Researcher: How does this antibody Fv sit on its target, a bacterial nucleotidyltransferase domain-containing protein?

Starting design: VH: QVQLQQSGPDVVRPGVSVKISCKGSGYTSTDYAVHWVKQSHAKSLEWIGVILFNTGLTKYNQKFKGKAAITVDKSSSTAYLELARLTSEDSAIYYCASEDLDTDEEYWGQGTSVTVSS VL: DIVLTQSPATLSVTPGDSVSLSCRASQTVKKDLHWYQQKSHESPRLLIKYTSELESGIPSRFSGSGSGTDFTLSINSVETEDFGMYFCQQDRGTPYTFGAGTKLELK

Target: MDKRTILNIAQKYINIVSEKYIIEKAFLFGSFAKRKEKKHSDIDIAIVLMNISDFFKVQLDLMKLRRRVDLRIEPHLFSIEDFNETNPLASKIMKTGVELKIKSTTAQQSA

A model of the two together, with the target as the first chain:
């Protein structure tokens, strides 16, 4: 699977997630993002949210939303407070990941 | 075809613990969430908590923290519910339910009756 | 906790009648509302997921509608096998919660 296809899968996933959650940042990372591809199945996507009142429920929802896109997606959930240079994984993602586009939500109309 | 088989009924004295098993057959992956649900004599249903089979990540209803412990054994495709320091209020039927995170299919065990008697 | 209030508590009908069961949430659950049937001495059986998605193997006489806080399970032309308890359940947030149920019984 080429990198352009993986990026399109990741972008489609983020678009779907943004229908349900307000995403601050998102990144494609891991072997598909920065180095020679292996025959591994995971498409690693970091999702950074402004507010997480129920981490387990959001993580579960992210797992379920893969069904609408590609089951090889592995979502990695972060709060904005945890996504900074003091978190080693977050720091690595910021340096080596491919940032994904965040759509403005169309379901934001409250009256 | 996934099927969930729960352990048999328990009649126990107050103060002891019980451990209920929920063995799945036909699982082909570890992408399941296993939920535990209590049904009391008033027919009310209460969600106890859930475990992600693949990672062991759990979430409990706060009402059951300190009462319930949910675990899995991946090698036997079995989830467990342990109930501590039983009282008569713990007498109920306990169900496991698995949710396939890939296919959105849901499966229920047959229920396990727990009776706490003095 | 999100409280689900089901009404009526009991619904007495004759086979062939069409009925609607109500579930109201104390706060929005958007579409994350599911319906279960439970017959005597059986485990719960998922009928409808995400408000309106009919589970595989469930007869088409069952349907669901609603959003936010107000939800309806409809049974078009009740059959004798449909008698039993019906529960709504939300998984919008933890703890997941159930309504107290509606009993569908023969008039």
């Amino acid at each position: 699977m080429d990198k352009r296809t993986i990026l399109n899968i990741a972008q489609k996933y983020i678009n779907i997630v943004s229908e349900k959650y307000i995403i601050e940042k998102a990144f494609l990372f891991g072997s598909f993002a920065k180095r020679k591809e292996k025959k591994h199945s995971d498409i690693d996507i970091a999702i950074v949210l402004m507010n997480i009142s129920d981490f387990f429920k959001v993580q579960l929802d992210l797992m379920k939303l893969r069904r609408r896109v590609d089951l090889r997606i592995e979502p990695h959930l972060f709060s904005i407070e945890d996504f900074n240079e003091t978190n080693p994984l977050a720091s690595k993602i910021m340096k080596t990941g491919v940032e994904l586009k965040i759509k403005s939500t169309t379901a934001q109309q409250s009256a | 075809q996934v099927q969930l088989q729960q352990s048999g009924p328990d009649v126990v004295r107050p103060g002891v613990s019980v451990k209920i098993s929920c063995k799945g057959s036909g699982y082909t992956s570890t992408d399941y969430a296993v939920h535990w649900v209590k049904q009391s004599h008033a027919k009310s249903l209460e969600w106890i908590g859930v475990i992600l089979f693949n990672t062991g990540l759990t979430k409990y209803n706060q009402k059951f923290k300190g009462k319930a412990a949910i675990t899995v054994d991946k090698s036997s495709s079995t989830a467990y519910l342990e109930l501590a320091r039983l009282t008569s209020e713990d007498s109920a039927i306990y169900y496991c339910a698995s949710e396939d995170l890939d296919t959105d299919e849901e499966y229920w065990g047959q229920g396990t009756s727990v009776t706490v008697s003095s | 906790d999100i409280v689900l209030t089901q009404s009526p508590a009991t619904l007495s009908v004759t086979p062939g009648d069409s009925v609607s069961l109500s579930c109201r949430a104390s706060q929005t659950v958007k579409k994350d509302l599911h319906w279960y049937q439970q017959k005597s001495h059986e485990s719960p059986r998922l009928l409808i997921k995400y408000t309106s998605e009919l589970e595989s193997g469930i007869p088409s006489r069952f349907s669901g509608s609603g959003s936010g806080t107000d939800f309806t399970l409809s049974i078009n032309s009740v059959e004798t096998e449909d008698f039993g308890m019906y529960f709504c359940q939300q998984d919008r947030g933890t703890p997941y919660t159930f309504g107290a149920g509606t009993k569908l019984e023969l008039k």

Modeller: It covers a largely helical surface that mixes hydrophobic and positively charged residues. With each chain numbered sequentially, heavy-chain Val50, Leu52, Leu57 and Lys59 gather around target Phe56. In CDR-H3, heavy-chain Leu101 rests on target Leu60 and Lys64, while its neighbours Glu99, Asp102 and Asp104 form salt bridges with target Lys64, Arg66 and Arg67, respectively. The light-chain CDR-L3 loop meets target Asp54, Lys57 and Lys64. All structures and binding effects here are computed, and would need confirming by experiment.

Researcher: What happens with heavy-chain E99W and light-chain D32S?

Modeller: A large predicted loss of binding. Heavy-chain Glu99 trades its pairing with target Lys64 for a bulky neutral ring, and light-chain Asp32, which only grazes target Lys20, also loses its charge. The mutant cannot be placed reliably, so lost attraction and crowding are only possible explanations.

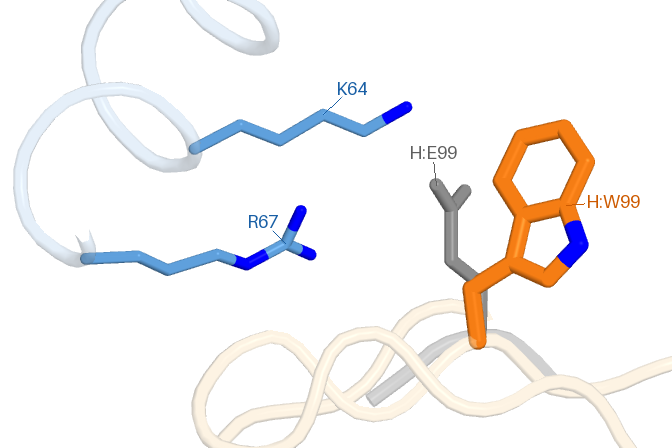
Heavy-chain E99W is overlaid on the earlier pose by target Lys64 and Arg67, with the old side chain gray, the new one orange and target residues blue. Here and below, any dashes link polar atoms that lie close in one sampled model; only those that persist from model to model count as bonds in the text.

Researcher: And heavy-chain L101F with light-chain D32K?

Modeller: That pair is predicted to impair binding. Heavy-chain Phe101 keeps the leucine's contacts and reaches target Met63, but heavy-chain Asp100 loses its backbone hydrogen bond to target Arg67. Light-chain Lys32 also brings a positive charge close to target Lys57, a repulsion that may outweigh the added packing.

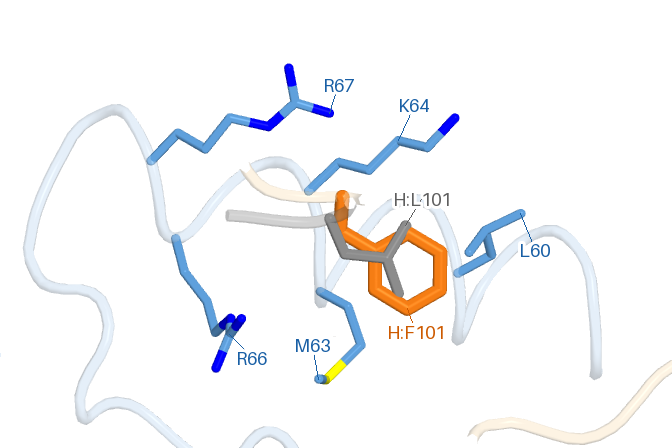
Heavy-chain L101F is shown with target Leu60, Met63, Lys64 and Arg67.

Researcher: What about heavy-chain V50W with light-chain Y50A?

Modeller: The predicted loss is large. Heavy-chain Val50 already sits against target Phe56, perhaps leaving no room for tryptophan, while light-chain Tyr50 only brushes target Lys64 and Arg67. No dependable pose emerges to show what either replacement does.

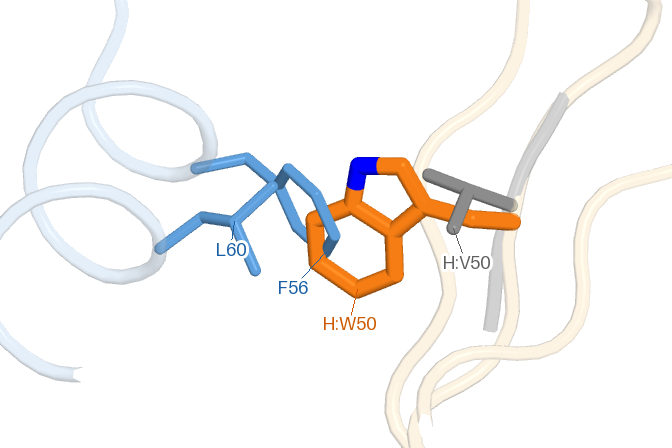
Heavy-chain V50W is overlaid on the earlier pose by target Phe56 and Leu60.

Researcher: What does heavy-chain D102E do alone?

Modeller: Predicted binding is essentially unchanged, so the starting design remains the current lead. The longer acid still lies against target Leu71 but gives up the salt bridge to target Arg66, suggesting that this bridge contributes little.

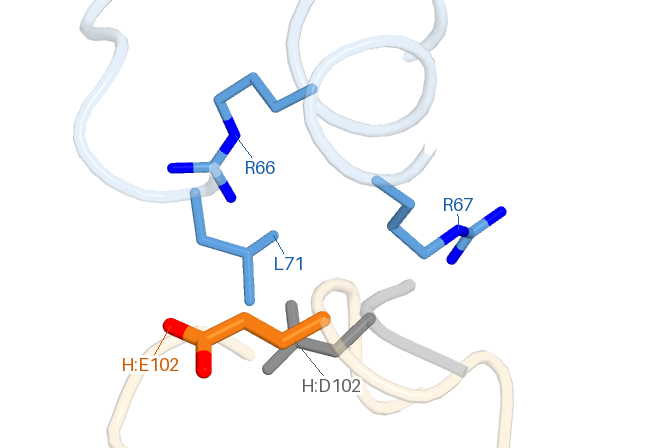
Heavy-chain D102E appears with target Arg66, Arg67 and Leu71.

Researcher: How about heavy-chain L57M with light-chain D91A/R92K?

Modeller: This is a predicted gain, and the mutant becomes the current lead. Flexible heavy-chain Met57 keeps the contact with target Phe56 and extends to Gln59. Light-chain Ala91 gives up the salt bridge to target Lys64 but retains the backbone hydrogen bond to Lys57. Light-chain Arg92 sits near the like charge of target Lys20, whereas its lysine replacement just skims target Lys57 and Gln109. Broader packing and less repulsion may both help, though the swaps cannot be credited separately.

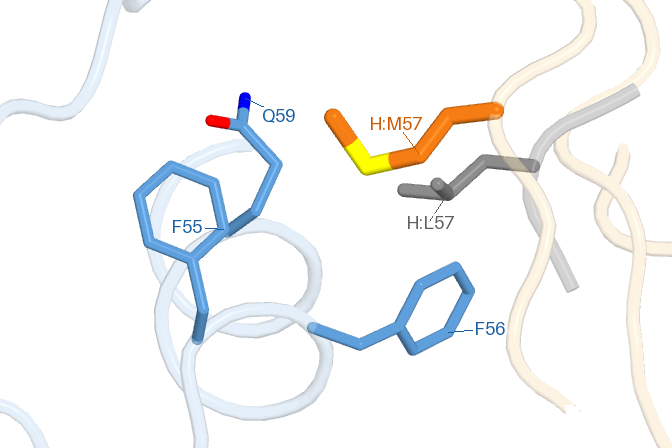
Heavy-chain L57M is shown with target Phe55, Phe56 and Gln59.

Researcher: On that lead, what follows from heavy-chain T58Q and light-chain K30L/T94I?

Modeller: They are predicted to impair binding severely. Light-chain Thr94 hydrogen-bonds to target Asp54 through both backbone and side chain; isoleucine, which has no hydroxyl, loses those bonds and leans on target Lys57. Light-chain Leu30 rests on target Lys20 in place of the lysine's hydrogen bond to the target Gln108 backbone. Heavy-chain position 58 stays marginal, and heavy-chain Met57 loses target Gln59. New salt bridges elsewhere apparently cannot make up for these losses.

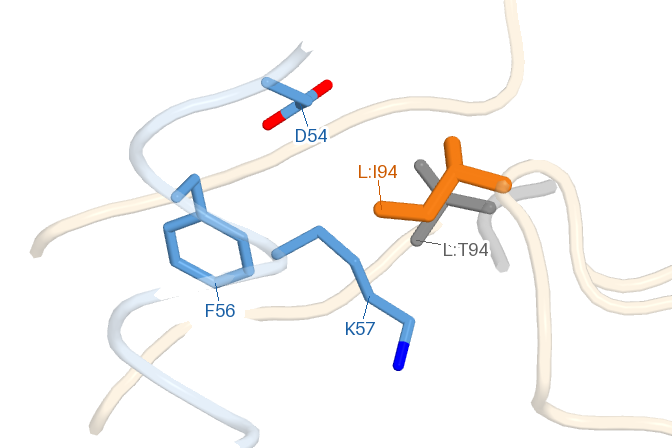
Light-chain T94I appears with target Asp54, Phe56 and Lys57, the old binder overlaid on the new pose.

Researcher: And heavy-chain L52N/D102F with light-chain G93Y?

Modeller: A large predicted loss, with no trustworthy pose. Heavy-chain Leu52 turns polar where it meets target Phe56, and heavy-chain Asp102 turns aromatic beside target Arg66 and Leu71. Light-chain Gly93, at the fringe of target Asp54 and Lys57, gains a ring its loop may not accommodate. Any of these could be responsible.

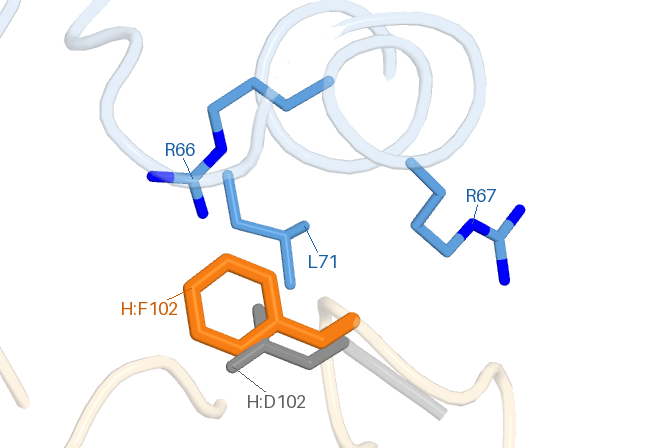
Heavy-chain D102F is shown with target Arg66, Arg67 and Leu71.

Researcher: What of heavy-chain K59L/D100Y with light-chain Y50D?

Modeller: This mutant is predicted to impair binding greatly. Heavy-chain Leu59 still touches target Phe56, and heavy-chain Tyr100 keeps the backbone bond to target Arg67, while light-chain Asp50 loses the tyrosine's faint contact with target Lys64. The damage may be indirect: despite a new backbone bond from heavy-chain Thr103 to target Arg67, packing against target Gln59 and Arg67 is lost, along with heavy-chain Asp102's salt bridge.

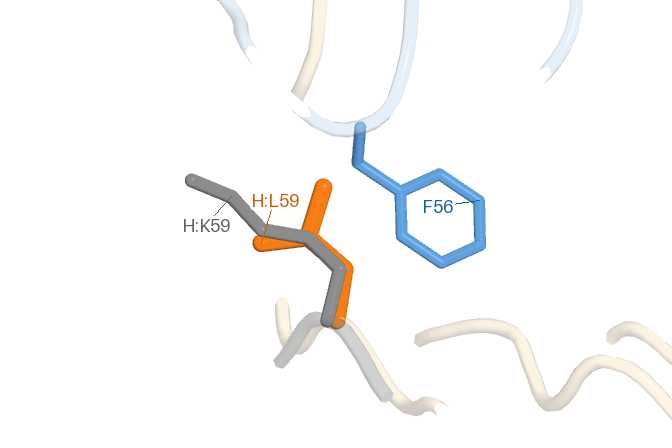
Heavy-chain K59L appears beside target Phe56.

Researcher: How does heavy-chain L101M/D104W with light-chain D32I fare?

Modeller: It gives a large predicted loss. The swaps alter heavy-chain Leu101, seated on target Leu60, Met63 and Lys64, and remove the acids of heavy-chain Asp104, paired with target Arg67, and light-chain Asp32, near target Lys57. Removing negative charge opposite this basic surface is plausibly costly, but the pose is too uncertain to show new contacts.

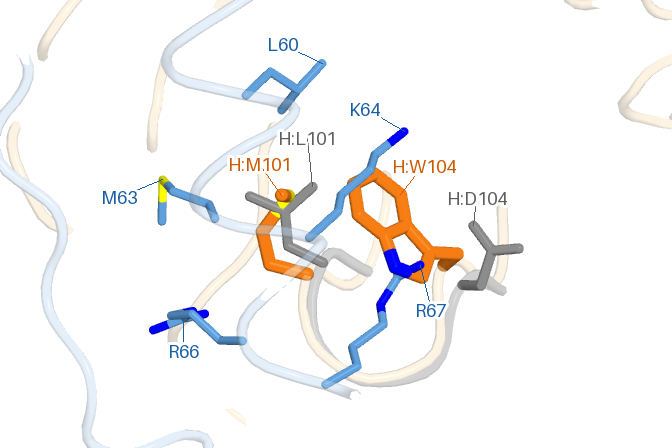
Heavy-chain L101M/D104W is overlaid on the earlier pose by target Leu60, Met63, Lys64 and Arg67.

Researcher: And heavy-chain D104G with light-chain Y50F/K92R?

Modeller: Again the predicted loss is large. Heavy-chain Gly104 has no side chain to keep the aspartate's packing and salt bridge with target Arg67. Light-chain Phe50 loses a glancing contact with target Lys64, while light-chain Arg92 gains packing and a hydrogen bond with target Gln109. The missing aspartate seems the likeliest cause, though no mutant isolates it.

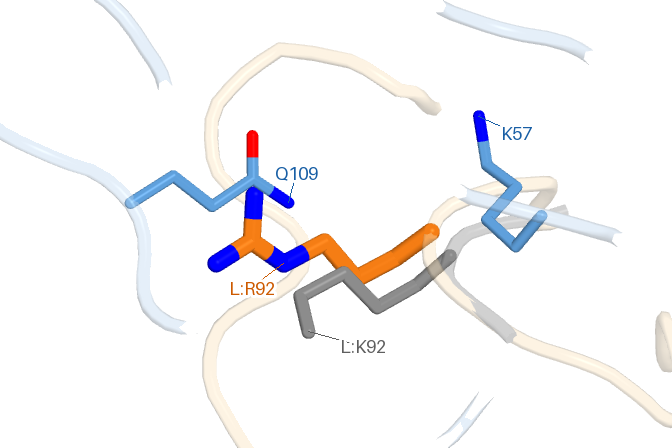
Light-chain K92R is shown with target Lys57 and Gln109.

Researcher: What does heavy-chain E99L do by itself?

Modeller: It is predicted to impair binding. Leucine only grazes target Lys64, where glutamate makes a salt bridge. Light-chain Tyr50 picks up a hydrogen bond to that lysine, but a neutral partner apparently does not replace the charged one.

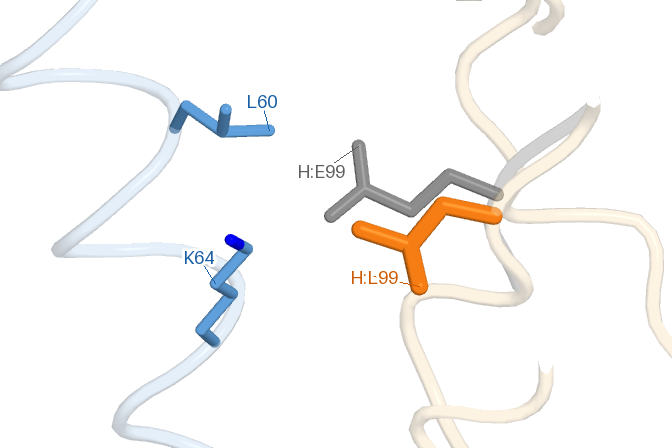
Heavy-chain E99L appears with target Leu60 and Lys64.

Researcher: And heavy-chain D102L?

Modeller: Predicted binding holds steady, and the swap is not kept. Leucine preserves the packing on target Leu71, while the bridge to target Arg66 and heavy-chain Asp100's backbone bond to target Arg67 disappear. As with glutamate here, the bridge looks dispensable, so acids in the same loop need not matter equally.

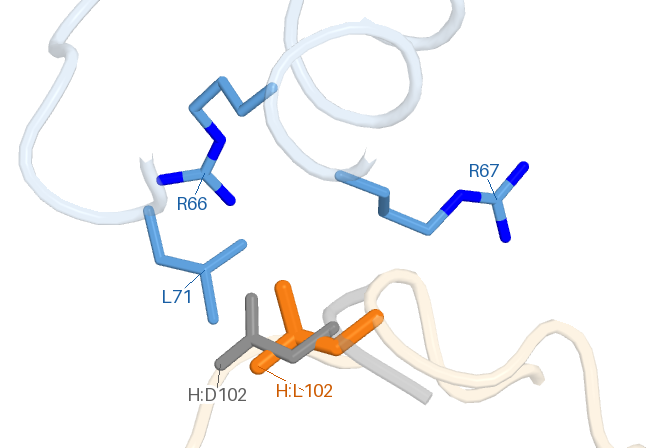
Heavy-chain D102L is shown with target Arg66, Arg67 and Leu71.

Researcher: What comes of heavy-chain N54R/T55I?

Modeller: The pair is predicted to improve binding and joins the current lead. Neither original residue holds a stable contact. Heavy-chain Arg54 now forms a salt bridge with target Glu74, despite lying near target Arg66, and heavy-chain Ile55 brushes target Gln59 and Met63. Heavy-chain Leu52, Met57 and Asp104 also reach target Met63, Phe55 and Lys64, respectively, although heavy-chain Asp100 loses its backbone bond. The wider footprint probably explains the gain.

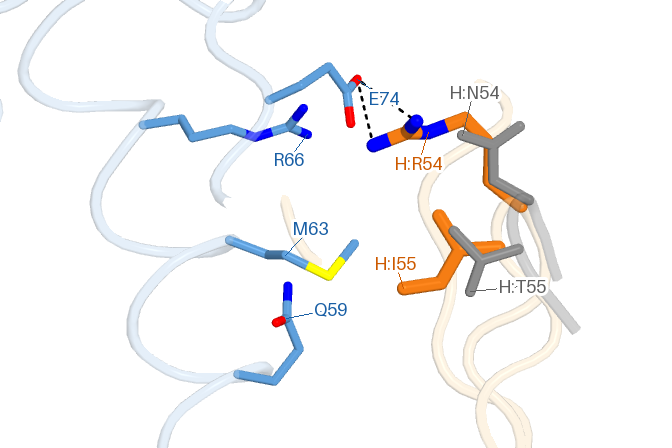
Heavy-chain N54R/T55I appears with target Gln59, Met63, Arg66 and Glu74.

Researcher: How does heavy-chain L101Q compare with that lead?

Modeller: This single swap brings a large predicted loss. Leucine lies across target Leu60, Met63 and Lys64, whereas glutamine keeps only Leu60, and heavy-chain Leu52 also loses target Met63. A polar amide probably pays to shed its water here and gets little back from the hydrophobic patch.

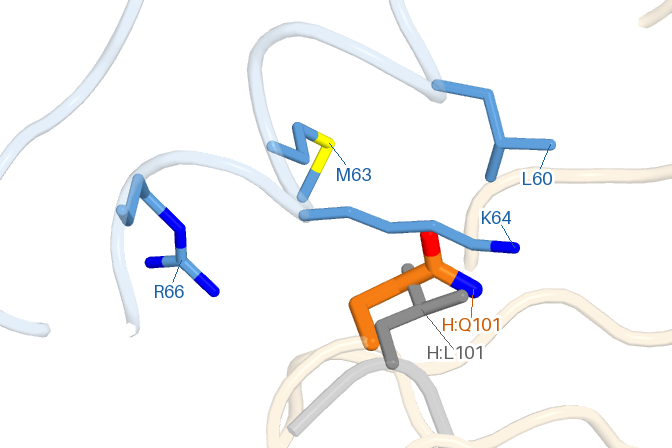
Heavy-chain L101Q is shown with target Leu60, Met63, Lys64 and Arg66.

Researcher: What about light-chain K92H/T94V?

Modeller: A predicted loss. Light-chain position 92 only skims target Lys57 either way. Light-chain Val94 resembles threonine in shape but lacks its hydroxyl, and it gives up the hydrogen bonds to target Asp54 and rests on Lys57. That likely costs more than is recovered by heavy-chain Lys59 bridging to target Asp54 and heavy-chain Ile55 settling on target Gln59.

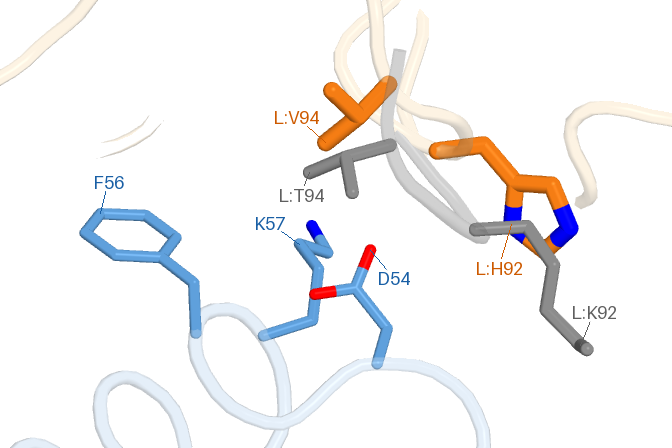
Light-chain K92H/T94V appears with target Asp54, Phe56 and Lys57.

Researcher: And heavy-chain A33E/R54N?

Modeller: Together they are predicted to impair binding. Unlike alanine, heavy-chain Glu33 reaches target Leu60 and pairs with Lys64, and light-chain Tyr96 gains contact with target Lys57. However, heavy-chain Asn54 loses the salt bridge to target Glu74. That bridge may be worth more than another partner for target Lys64, or the new acid may be costly to bury.

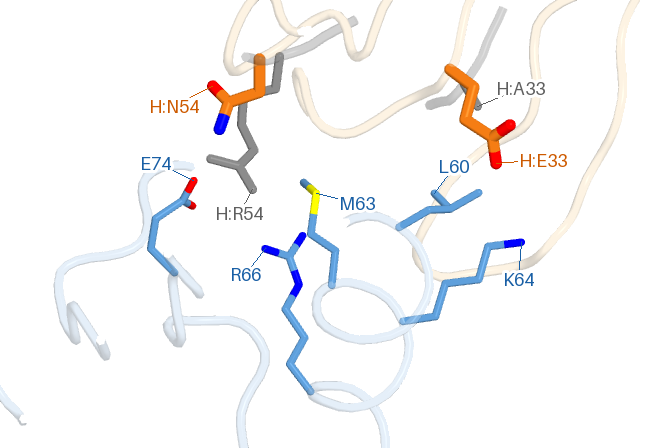
Heavy-chain A33E/R54N is shown with target Leu60, Lys64, Arg66 and Glu74.

Researcher: What does heavy-chain D31N do?

Modeller: It yields a predicted gain and is kept in the current lead. The aspartate's salt bridge with target Arg66 gives way to packing on that residue and a hydrogen bond to the target Met63 backbone. An amide can donate to a backbone carbonyl as a carboxylate cannot, which may be the advantage. Heavy-chain Ile55 and light-chain Tyr96 also settle against target Gln59 and Lys57, respectively, and heavy-chain Asp102 adds a backbone bond to target Arg67.

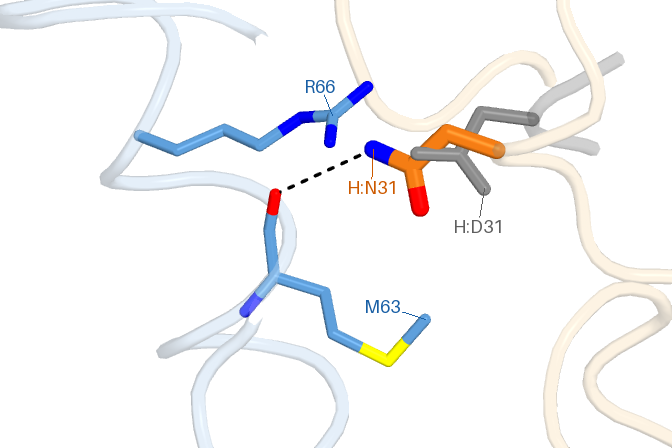
Heavy-chain D31N appears with target Met63 and Arg66.

Researcher: How about heavy-chain E99Q with light-chain Y96F?

Modeller: The result is a predicted loss. Light-chain Phe96 lies against target Lys57 as tyrosine does, but neutral heavy-chain Gln99 loses the salt bridge to target Lys64. Heavy-chain Asn31's contacts and heavy-chain Asp102's backbone bond vanish too. The missing charge is the likelier cause, consistent with heavy-chain E99L.

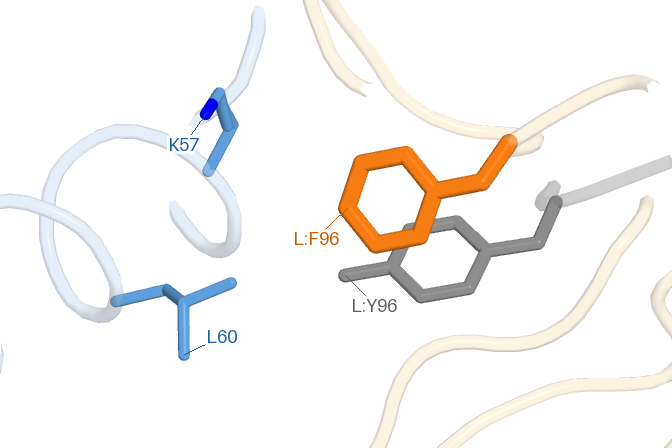
Light-chain Y96F is shown with target Lys57 and Leu60.

Researcher: Which design comes out best overall?

Modeller: The one carrying heavy-chain D31N/N54R/T55I/L57M and light-chain D91A/R92K. It shows a large predicted gain over the start, with a confidently modelled interface.

Its sequence: VH: QVQLQQSGPDVVRPGVSVKISCKGSGYTSTNYAVHWVKQSHAKSLEWIGVILFRIGMTKYNQKFKGKAAITVDKSSSTAYLELARLTSEDSAIYYCASEDLDTDEEYWGQGTSVTVSS VL: DIVLTQSPATLSVTPGDSVSLSCRASQTVKKDLHWYQQKSHESPRLLIKYTSELESGIPSRFSGSGSGTDFTLSINSVETEDFGMYFCQQAKGTPYTFGAGTKLELK

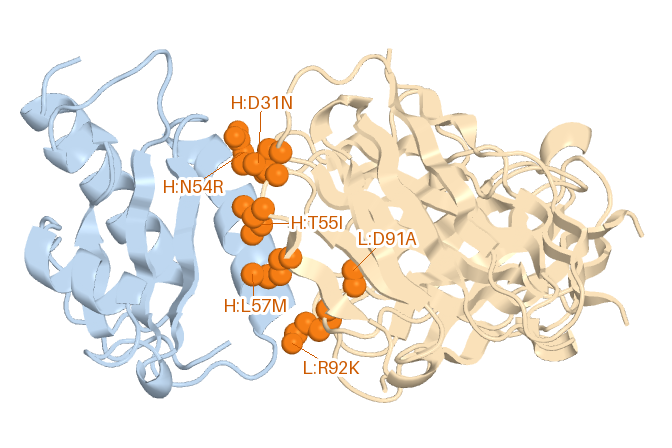
The final complex has the target in pale blue, the binder in pale orange and side chains that differ from the start as orange spheres.

Researcher: So what does this target want from a binder?

Modeller: The predictions favor a hydrophobic centre bordered by well-placed charges and hydrogen bonds. Heavy-chain Leu101 covers target Leu60 and Met63, while heavy-chain Val50, Leu52 and Met57 surround target Phe56. Acids at heavy-chain 99 and 104 suit target Lys64 and Arg67. Around the rim, the preferred partners are heavy-chain Asn31 for the target Met63 backbone, heavy-chain Arg54, alongside Ile55, for target Glu74, and light-chain Thr94 for target Asp54. The evidence is cleanest at heavy-chain 31, 99 and 101, where single swaps isolate the effect.

Heavy-chain 102 is more forgiving, accepting glutamate or leucine against target Leu71. The predictions argue against making heavy-chain 101 polar or neutralizing heavy-chain 99. Less directly, they discourage removing the acid at heavy-chain 104 or the hydroxyl at light-chain 94, and crowding tryptophan into close contacts such as heavy-chain 50.